Student: The target is a PDZ domain of human Disks large homolog 1: KVVLHRGSTGLGFNIVGGEDGEGIFISFILAGGPADLSGELRKGDRIISVNSVDLRAASHEQAAAALKNAGQAVTIVAQYR

The starting antibody Fv, numbered sequentially along each chain, is: VH: EVQLVESGGGLVQPGGSLRLSCAASGFTFSTKGMNWVRQAPGKGLEWVSWITTIEDAAYYADSVKGRFTISRDNAKNSLSLQMNSLRDEDTAVYYCARNEFLKKNYVMDVWGQGTTVTVSS VL: DIQMTQSPSSVSASVGDRVTITCRASQGISDDLAWYQQKPGKAPKFLIYAASSLASGVPSRFSGSGSGTDFTLTISSLQPEDFATYYCLQNKSVPFTFGGGTKVEIK

Folding the sequences together gives this model.
């Protein structure tokens, strides 16, 4: 569980997955962005939820929308792979 | 079949502007990050810009920061590069390239044929 | 920024030769390195990702190795269609950077 604060460059990560319910995974972490500075998120981690929205079986579009709509303080639950 | 087709290249004077487009087909565009890569005549490849799939976050090479703007329109399956304040050194073939994520690594797996931009005084 | 130094800048070889191309990163990039092939007038073609994994459809005579800062692309037995320019790319951090290229020419 980690709370990120959206900066001028967003949350500082990108995602992949969401094709057949297999999950949403962190694909890239921007050096110096909120995700990097948290020290709690890593490339390859699975995103379980965003602001309590369950993403375990989400499509990529659903996950992107949840992140876009999450506001300035975003609570992410992620799982080590 | 996955395809990327660039357009919008041409001849422009220094200080001018040009907008490149990249039409995508054969895949779900909204789920893939997209890049612009350029190649000056007789030179190597230079990464120009990348746009992500969430927040449409955009990143740029230092040589183009403040002058170029990458954008995407997921409804039209199109990627754009707005190029302002063009310089002689921006003369190049510009390629769009799709990001794919394979075994925890991003790759530029599919490339367009390129569009030529010539900046000449 | 991470600089990629690619060597040699060109190599002259015959069909059947073993060709080795190297890339050195200015700082550690783990295995976040890809190799591309480009023929004159064509877009780059994706060859290798994660330093050593072959892209789909790439002949087994191509191989990649290395991690950290030193990486190698090897063509075990050069074929006529392999005469091209080869580029490495680091994709660990923004700005993503290419090596300067290695032109493989017919002897």
């Amino acid at each position: 569980k980690v709370v990120l604060h959206r900066g001028s460059t967003g949350l500082g990560f990108n995602i992949v997955g969401g094709e057949d319910g297999e999950g949403i995974f962190i694909s890239f972490i921007l050096a110096g962005g909120p995700a990097d500075l948290s020290g709690e998120l890593r490339k390859g981690d699975r995103i379980i939820s965003v602001n309590s929205v369950d993403l375990r079986a989400a499509s990529h579009e659903q996950a992107a929308a949840a992140l876009k709509n999450a506001g300035q303080a975003v609570t992410i639950v992620a799982q080590y792979r | 079949e996955v395809q990327l087709v660039e357009s919008g290249g041409g001849l422009v004077q220094p200080g001018g502007s040009l907008r490149l487009s990249c039409a995508a087909s054969g895949f779900t565009f909204s789920t893939k990050g997209m890049n612009w890569v350029r190649q000056a005549p007789g030179k190597g490849l230079e990464w120009v810009s990348w746009i992500t799939t969430i927040e449409d976050a955009a990143y740029y090479a230092d040589s183009v920061k403040g002058r170029f703007t990458i954008s995407r329109d997921n409804a039209k399956n199109s990627l754009s590069l707005q190029m302002n304040s063009l310089r002689d050194e921006d003369t190049a073939v510009y390629y769009c390239a799709r990001n794919e994520f394979l075994k925890k690594n991003y790759v530029m797996d599919v490339w367009g044929q390129g569009t030529t931009v010539t900046v000449s005084s | 920024d991470i600089q990629m130094t690619q060597s040699p800048s060109s190599v002259s070889a015959s069909v059947g030769d073993r060709v080795t191309i190297t890339c050195r990163a200015s700082q550690g990039i783990s295995d976040d390195l890809a190799w591309y092939q480009q023929k004159p007038g064509k877009a780059p073609k994706f060859l290798i990702y994660a330093a050593s994994s072959l892209a789909s459809g790439v002949p087994s005579r191509f191989s990649g190795s290395g991690s950290g800062t030193d990486f190698t692309l090897t063509i075990s037995s050069l074929q006529p269609e392999d005469f091209a320019t080869y580029y490495c790319l680091q994709n660990k951090s923004v700005p993503f950077t290419f090596g300067g290229g290695t032109k493989v020419e017919i002897k």

All structures and binding outcomes here come from computed predictions, with nothing measured at the bench.

What do heavy-chain K32R, K104R and Y106E do? Lys32 grazes target Glu19, Lys104's backbone bonds to target Lys43, and Tyr106 contacts target Asn14, Ser27 and Phe28.

Tutor: This mutant is predicted to strengthen binding and becomes the parent. Arg32 forms a salt bridge with Glu19, Glu106 preserves tyrosine's hydrogen bonds to Asn14 and Ser27, and Arg104 makes little contact. The new charge pair may help, though no change is isolated.

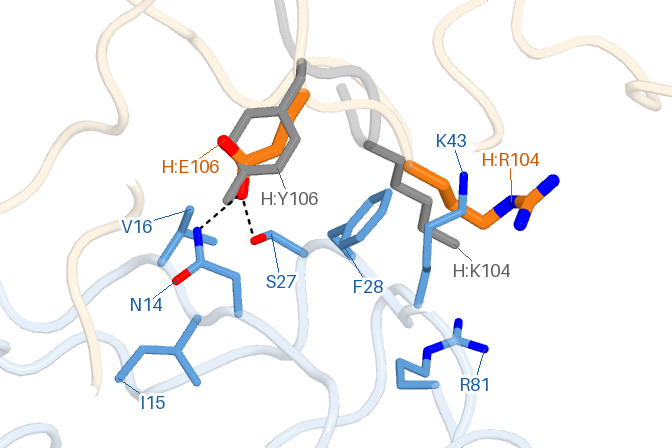
Heavy-chain Y106E and K104R near target Asn14, Ser27 and Lys43, with old side chains gray, new ones orange and target residues blue. These views use one predicted model apiece and draw its polar contacts as dashes; some don't hold up in repeat predictions, and the text doesn't count them.

Student: What about heavy-chain T31R and I54L? Thr31 hydrogen-bonds to target Glu19 and touches His60; Ile54 sits among target Phe13, Asn14, Ile15, Ala64 and Leu67.

Tutor: The score is essentially unchanged, so the parent stays. Arg31 pairs with target Glu19 and Glu61, and Leu54 keeps the hydrophobic contacts. Heavy-chain Glu55 loses its bond to target Leu11's backbone, perhaps offsetting any gain.

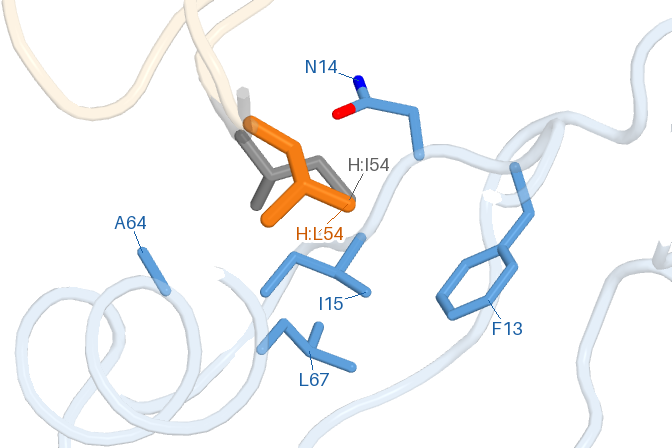
Heavy-chain I54L among target Phe13, Ile15, Ala64 and Leu67.

Student: And heavy-chain Y59L and F101W with light-chain D32W and K92M? On the target, Tyr59 touches Leu30, Phe101 covers Val16 and Ser27, Asp32 pairs with Lys43, and Lys92 grazes Phe28.

Tutor: The calculation disfavors it. Leu59 and Met92 keep similar contacts, and both tryptophans reach Lys43, but packing probably cannot replace the lost salt bridge.

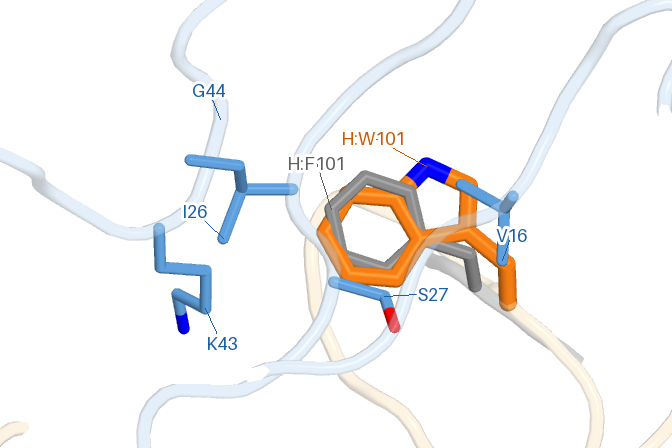
Heavy-chain F101W beside target Val16, Ser27 and Lys43.

Student: How about heavy-chain T31I, R32K, R104F and E106D? Thr31 and Arg32 hold target Glu19, Arg104 skims target Lys43, and Glu106 bonds to target Asn14 and Ser27.

Tutor: Predicted binding stays level, and the parent is kept. Phe104 rests against target Lys43 and Gly44, possibly compensating for the polar bonds that Ile31, Lys32 and the shorter Asp106 give up.

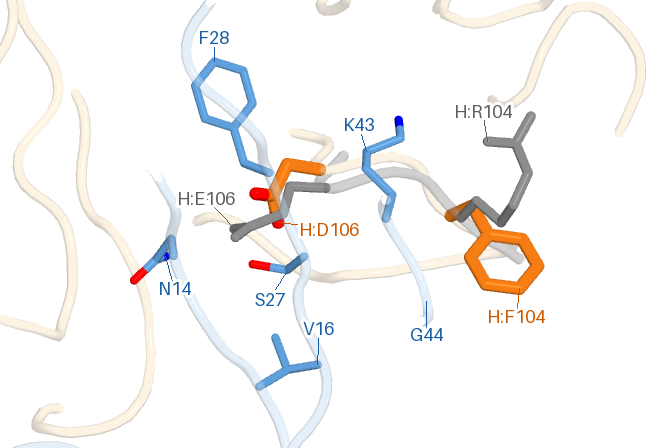
Heavy-chain R104F and E106D near target Ser27, Lys43 and Gly44.

Student: What of heavy-chain T53L with light-chain D32W? Thr53 hydrogen-bonds to target Asn14 and His60, while Asp32 pairs with target Lys43.

Tutor: It is expected to reduce affinity greatly. No reliable pose emerges, so the new contacts are unknown. Removing both a bonding hydroxyl and a paired charge is a plausible cause.

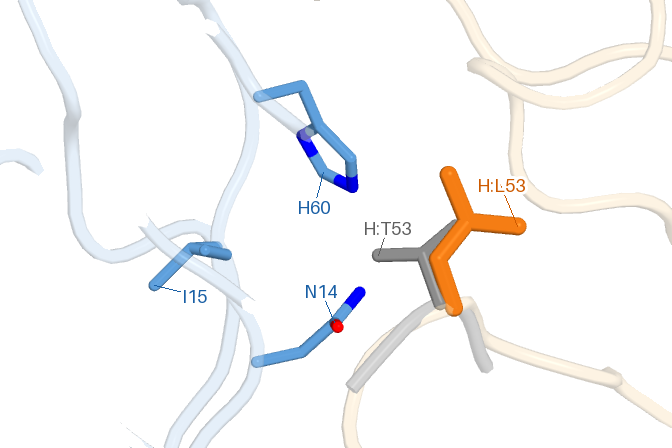
Heavy-chain T53L with target Asn14, Ile15 and His60.

Student: And heavy-chain T31R, A57I and N105R? Thr31 meets target Glu19 and His60, Ala57 has no stable partner, and Asn105 brushes target Lys43.

Tutor: It roughly ties with the parent, which stays. Arg31 bridges to target Glu19 and Glu61, while Ile57 and Arg105 make only glancing contact. Heavy-chain Ile54 loses target Phe13 and Ile15, which may cancel the benefit.

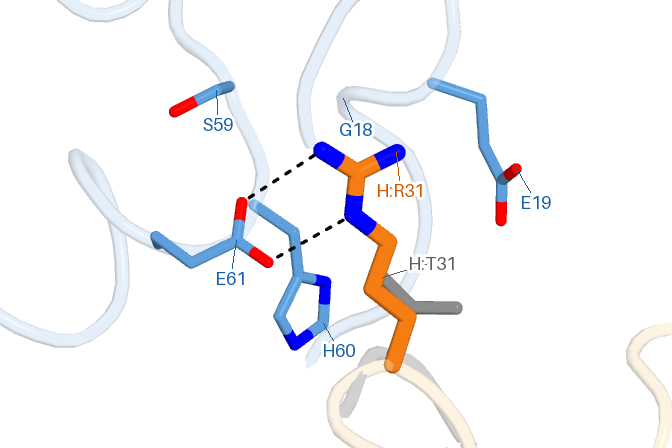
Heavy-chain T31R near target Glu19, His60 and Glu61.

Student: What happens with heavy-chain T31I, W50M and I54F? Thr31 bonds to target Glu19, Trp50 lies against target Phe28, and Ile54 occupies the target's hydrophobic pocket.

Tutor: This mutant is inferior by the score. Met50 keeps Phe28, but Ile31 loses the hydrogen bond, and Phe54 trades target Phe13 and Ile15 for Leu11 and Lys68. Its ring may be too bulky to sit as isoleucine does.

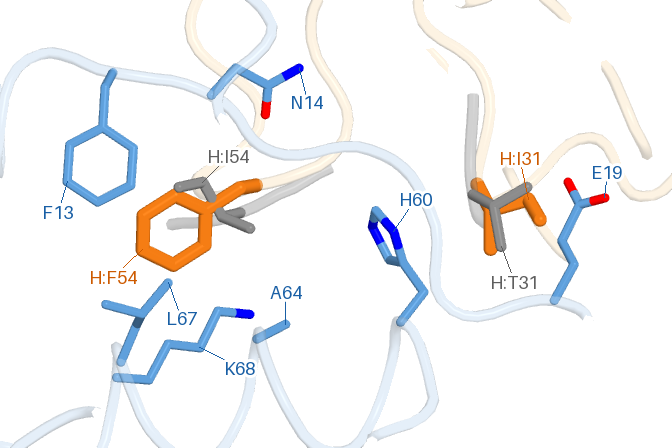
Heavy-chain I54F and T31I with target Phe13, Glu19, His60 and Leu67.

Student: How do heavy-chain T31R and E55G fare? Thr31 contacts target Glu19 and His60; Glu55 holds target Arg6 and the Leu11 backbone.

Tutor: They are predicted to weaken binding. Arg31 pairs with target Glu61, but Gly55 holds nothing steadily. Since T31R is tolerated in earlier mutants, losing the glutamate is the likelier cause.

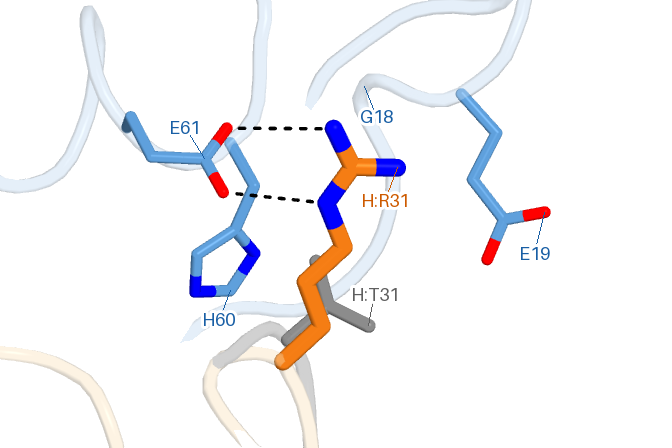
Heavy-chain T31R beside target Glu19, His60 and Glu61.

Student: What about heavy-chain R32K and Y59L with light-chain V94W? On the target, Arg32 pairs with Glu19, Tyr59 touches Leu30, and Val94 skims Phe28 and Leu30.

Tutor: The calculation strongly disfavors it and yields no trustworthy pose. Both heavy-chain changes appear earlier with milder outcomes, so crowding by tryptophan is a suspect, though unproven.

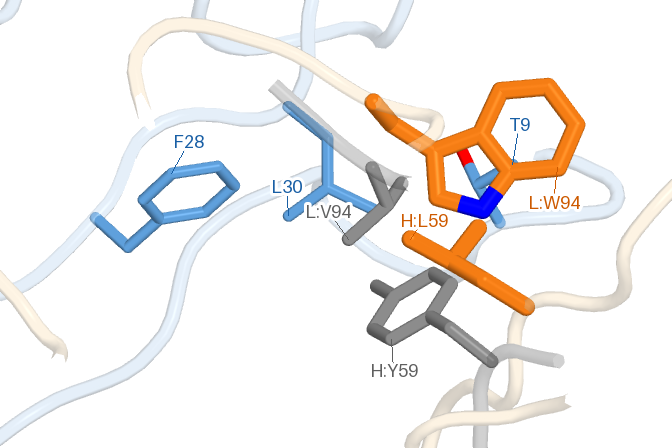
Heavy-chain Y59L and light-chain V94W near target Phe28 and Leu30.

Student: And heavy-chain T31R, I54L and A57I with light-chain N91Q? Thr31 bonds to target Glu19, Ile54 fills the pocket, and Ala57 and Asn91 lack steady contacts.

Tutor: This mutant is superior by the score and becomes the parent. Arg31 pairs with target Glu61, Leu54 keeps the pocket, Ile57 grazes target Thr9 and Gly10, and Gln91 brushes target Phe28. Heavy-chain Thr53 gains backbone-mediated bonds with target Asn14 and Ile15. T31R with I54L alone is neutral, so the fuller combination may seat the loop better along that strand.

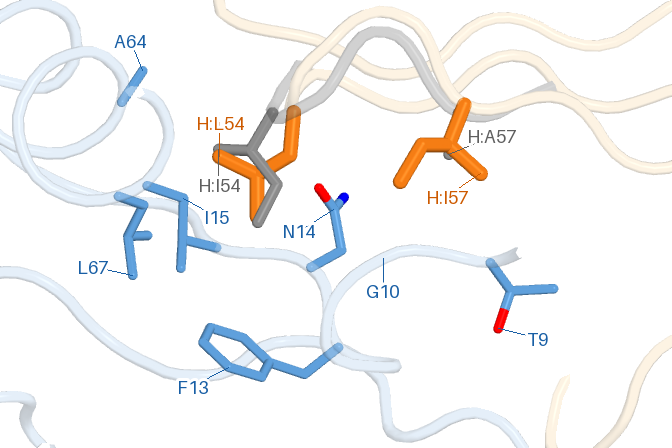
Heavy-chain I54L and A57I near target Thr9, Phe13, Ile15 and Leu67.

Student: What do heavy-chain R31H and I57D do? Arg31 contacts target His60 and Glu61, and Ile57 just reaches target Thr9 and Gly10.

Tutor: They are expected to enhance affinity, and both pass into the parent. His31 hydrogen-bonds to target Glu19 and Glu61 while resting against His60; Asp57 has no steady partner. The compact polar ring seems to suit this site, although removing isoleucine may also contribute.

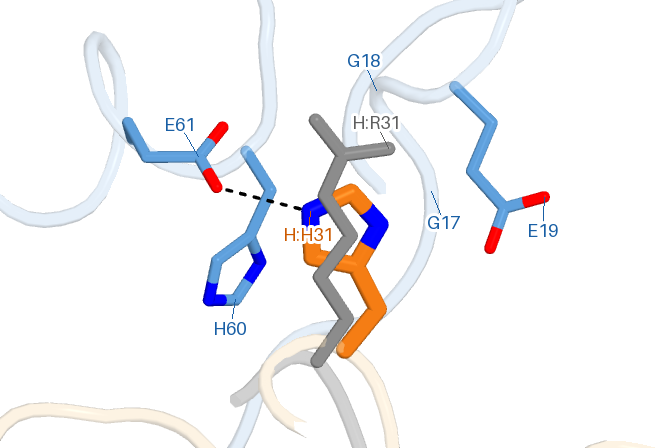
Heavy-chain R31H among target Glu19, His60 and Glu61.

Student: How about heavy-chain H31E and F101S? His31 links those two target glutamates, and Phe101 covers target Val16 and Ser27.

Tutor: Binding is predicted to weaken sharply. Glu31 brings a negative charge near target Glu19, Ser101 retains only Val16, and heavy-chain Thr53 loses its strand bonds. Repulsion and reduced packing probably both matter.

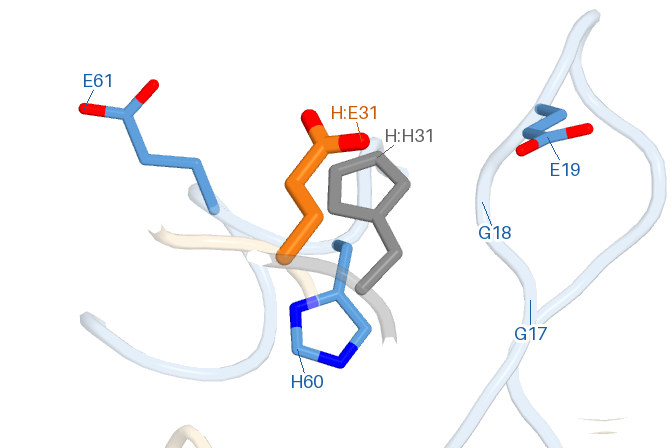
Heavy-chain H31E near target Glu19, His60 and Glu61.

Student: And heavy-chain H31Q and L54V with light-chain S93L? His31 bonds to both glutamates, Leu54 fills the pocket, and Ser93 skims target Phe28 and Ala31.

Tutor: By the score, it is far inferior. Leu93 leans on Ala31, but Gln31 loses the hydrogen bonds, Val54 reaches only target Ile15, and heavy-chain Arg32 loses its salt bridge. Valine may be too short for the pocket.

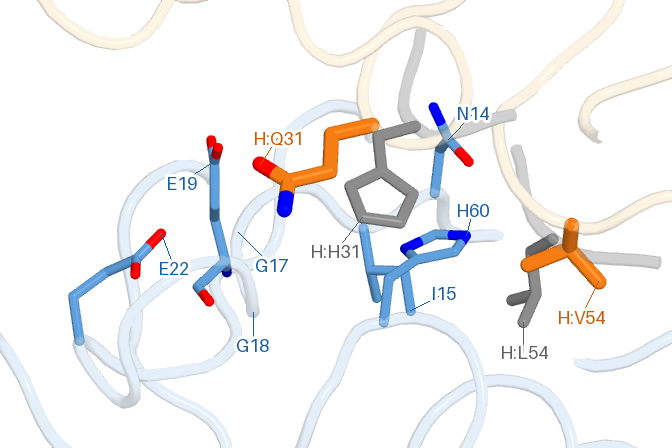
Heavy-chain H31Q and L54V with target Ile15, Gly17 and Glu19.

Student: What of heavy-chain H31R, T53S and E106D? On the target, His31 bonds to Glu19 and Glu61, Thr53 to Asn14, Ile15 and His60, and Glu106 to Asn14 and Ser27.

Tutor: This mutant is heavily disfavored by the calculation. Arg31 pairs with Glu61, Ser53 bonds only to His60, and Asp106 hardly reaches Ser27. Arg31 is tolerated in an earlier parent, so the lost bonds around Asn14 probably explain much of the drop.

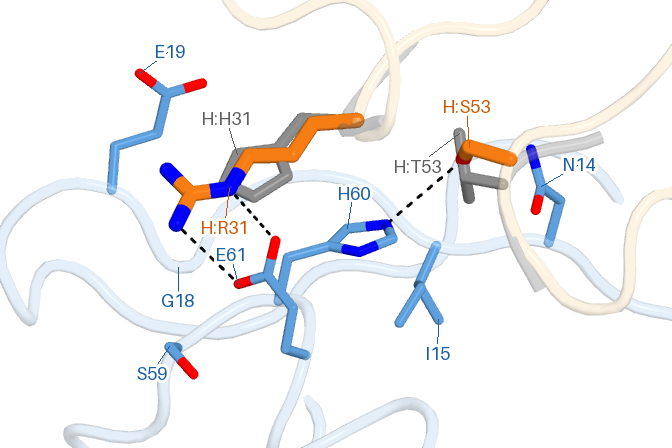
Heavy-chain H31R and T53S near target Asn14, His60 and Glu61.

Student: Which design comes out best overall?

Tutor: The parent that gains R31H and I57D is far superior to the start by the score, with a confidently modelled interface. Altogether it carries heavy-chain T31H, K32R, I54L, A57D, K104R and Y106E, plus light-chain N91Q: VH: EVQLVESGGGLVQPGGSLRLSCAASGFTFSHRGMNWVRQAPGKGLEWVSWITTLEDDAYYADSVKGRFTISRDNAKNSLSLQMNSLRDEDTAVYYCARNEFLKRNEVMDVWGQGTTVTVSS VL: DIQMTQSPSSVSASVGDRVTITCRASQGISDDLAWYQQKPGKAPKFLIYAASSLASGVPSRFSGSGSGTDFTLTISSLQPEDFATYYCLQQKSVPFTFGGGTKVEIK

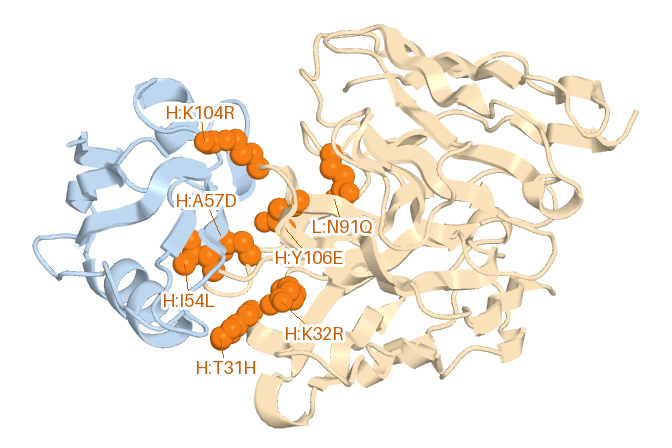
The final complex, with the target pale blue, the binder pale orange and side chains that differ from the start as orange spheres.

Student: So what does this target want from a binder?

Tutor: The changes come in groups, so individual preferences are inferences. The predictions favor heavy-chain His31 and Arg32 at the target's acidic Glu19 and Glu61 patch, and a medium aliphatic side chain at heavy-chain 54 in the pocket of target Phe13, Ile15, Ala64 and Leu67. Heavy-chain Thr53 and Glu106 supply hydrogen bonds around target Asn14. Heavy-chain aromatics at 50, 59 and 101 cover target Phe28, Leu30 and Val16, and light-chain Asp32 pairs with target Lys43.

They disfavor mutants with an acid at heavy-chain 31, a replacement for Thr53, valine or phenylalanine at 54, or glycine at 55, and those with tryptophan at light-chain 32 or 94.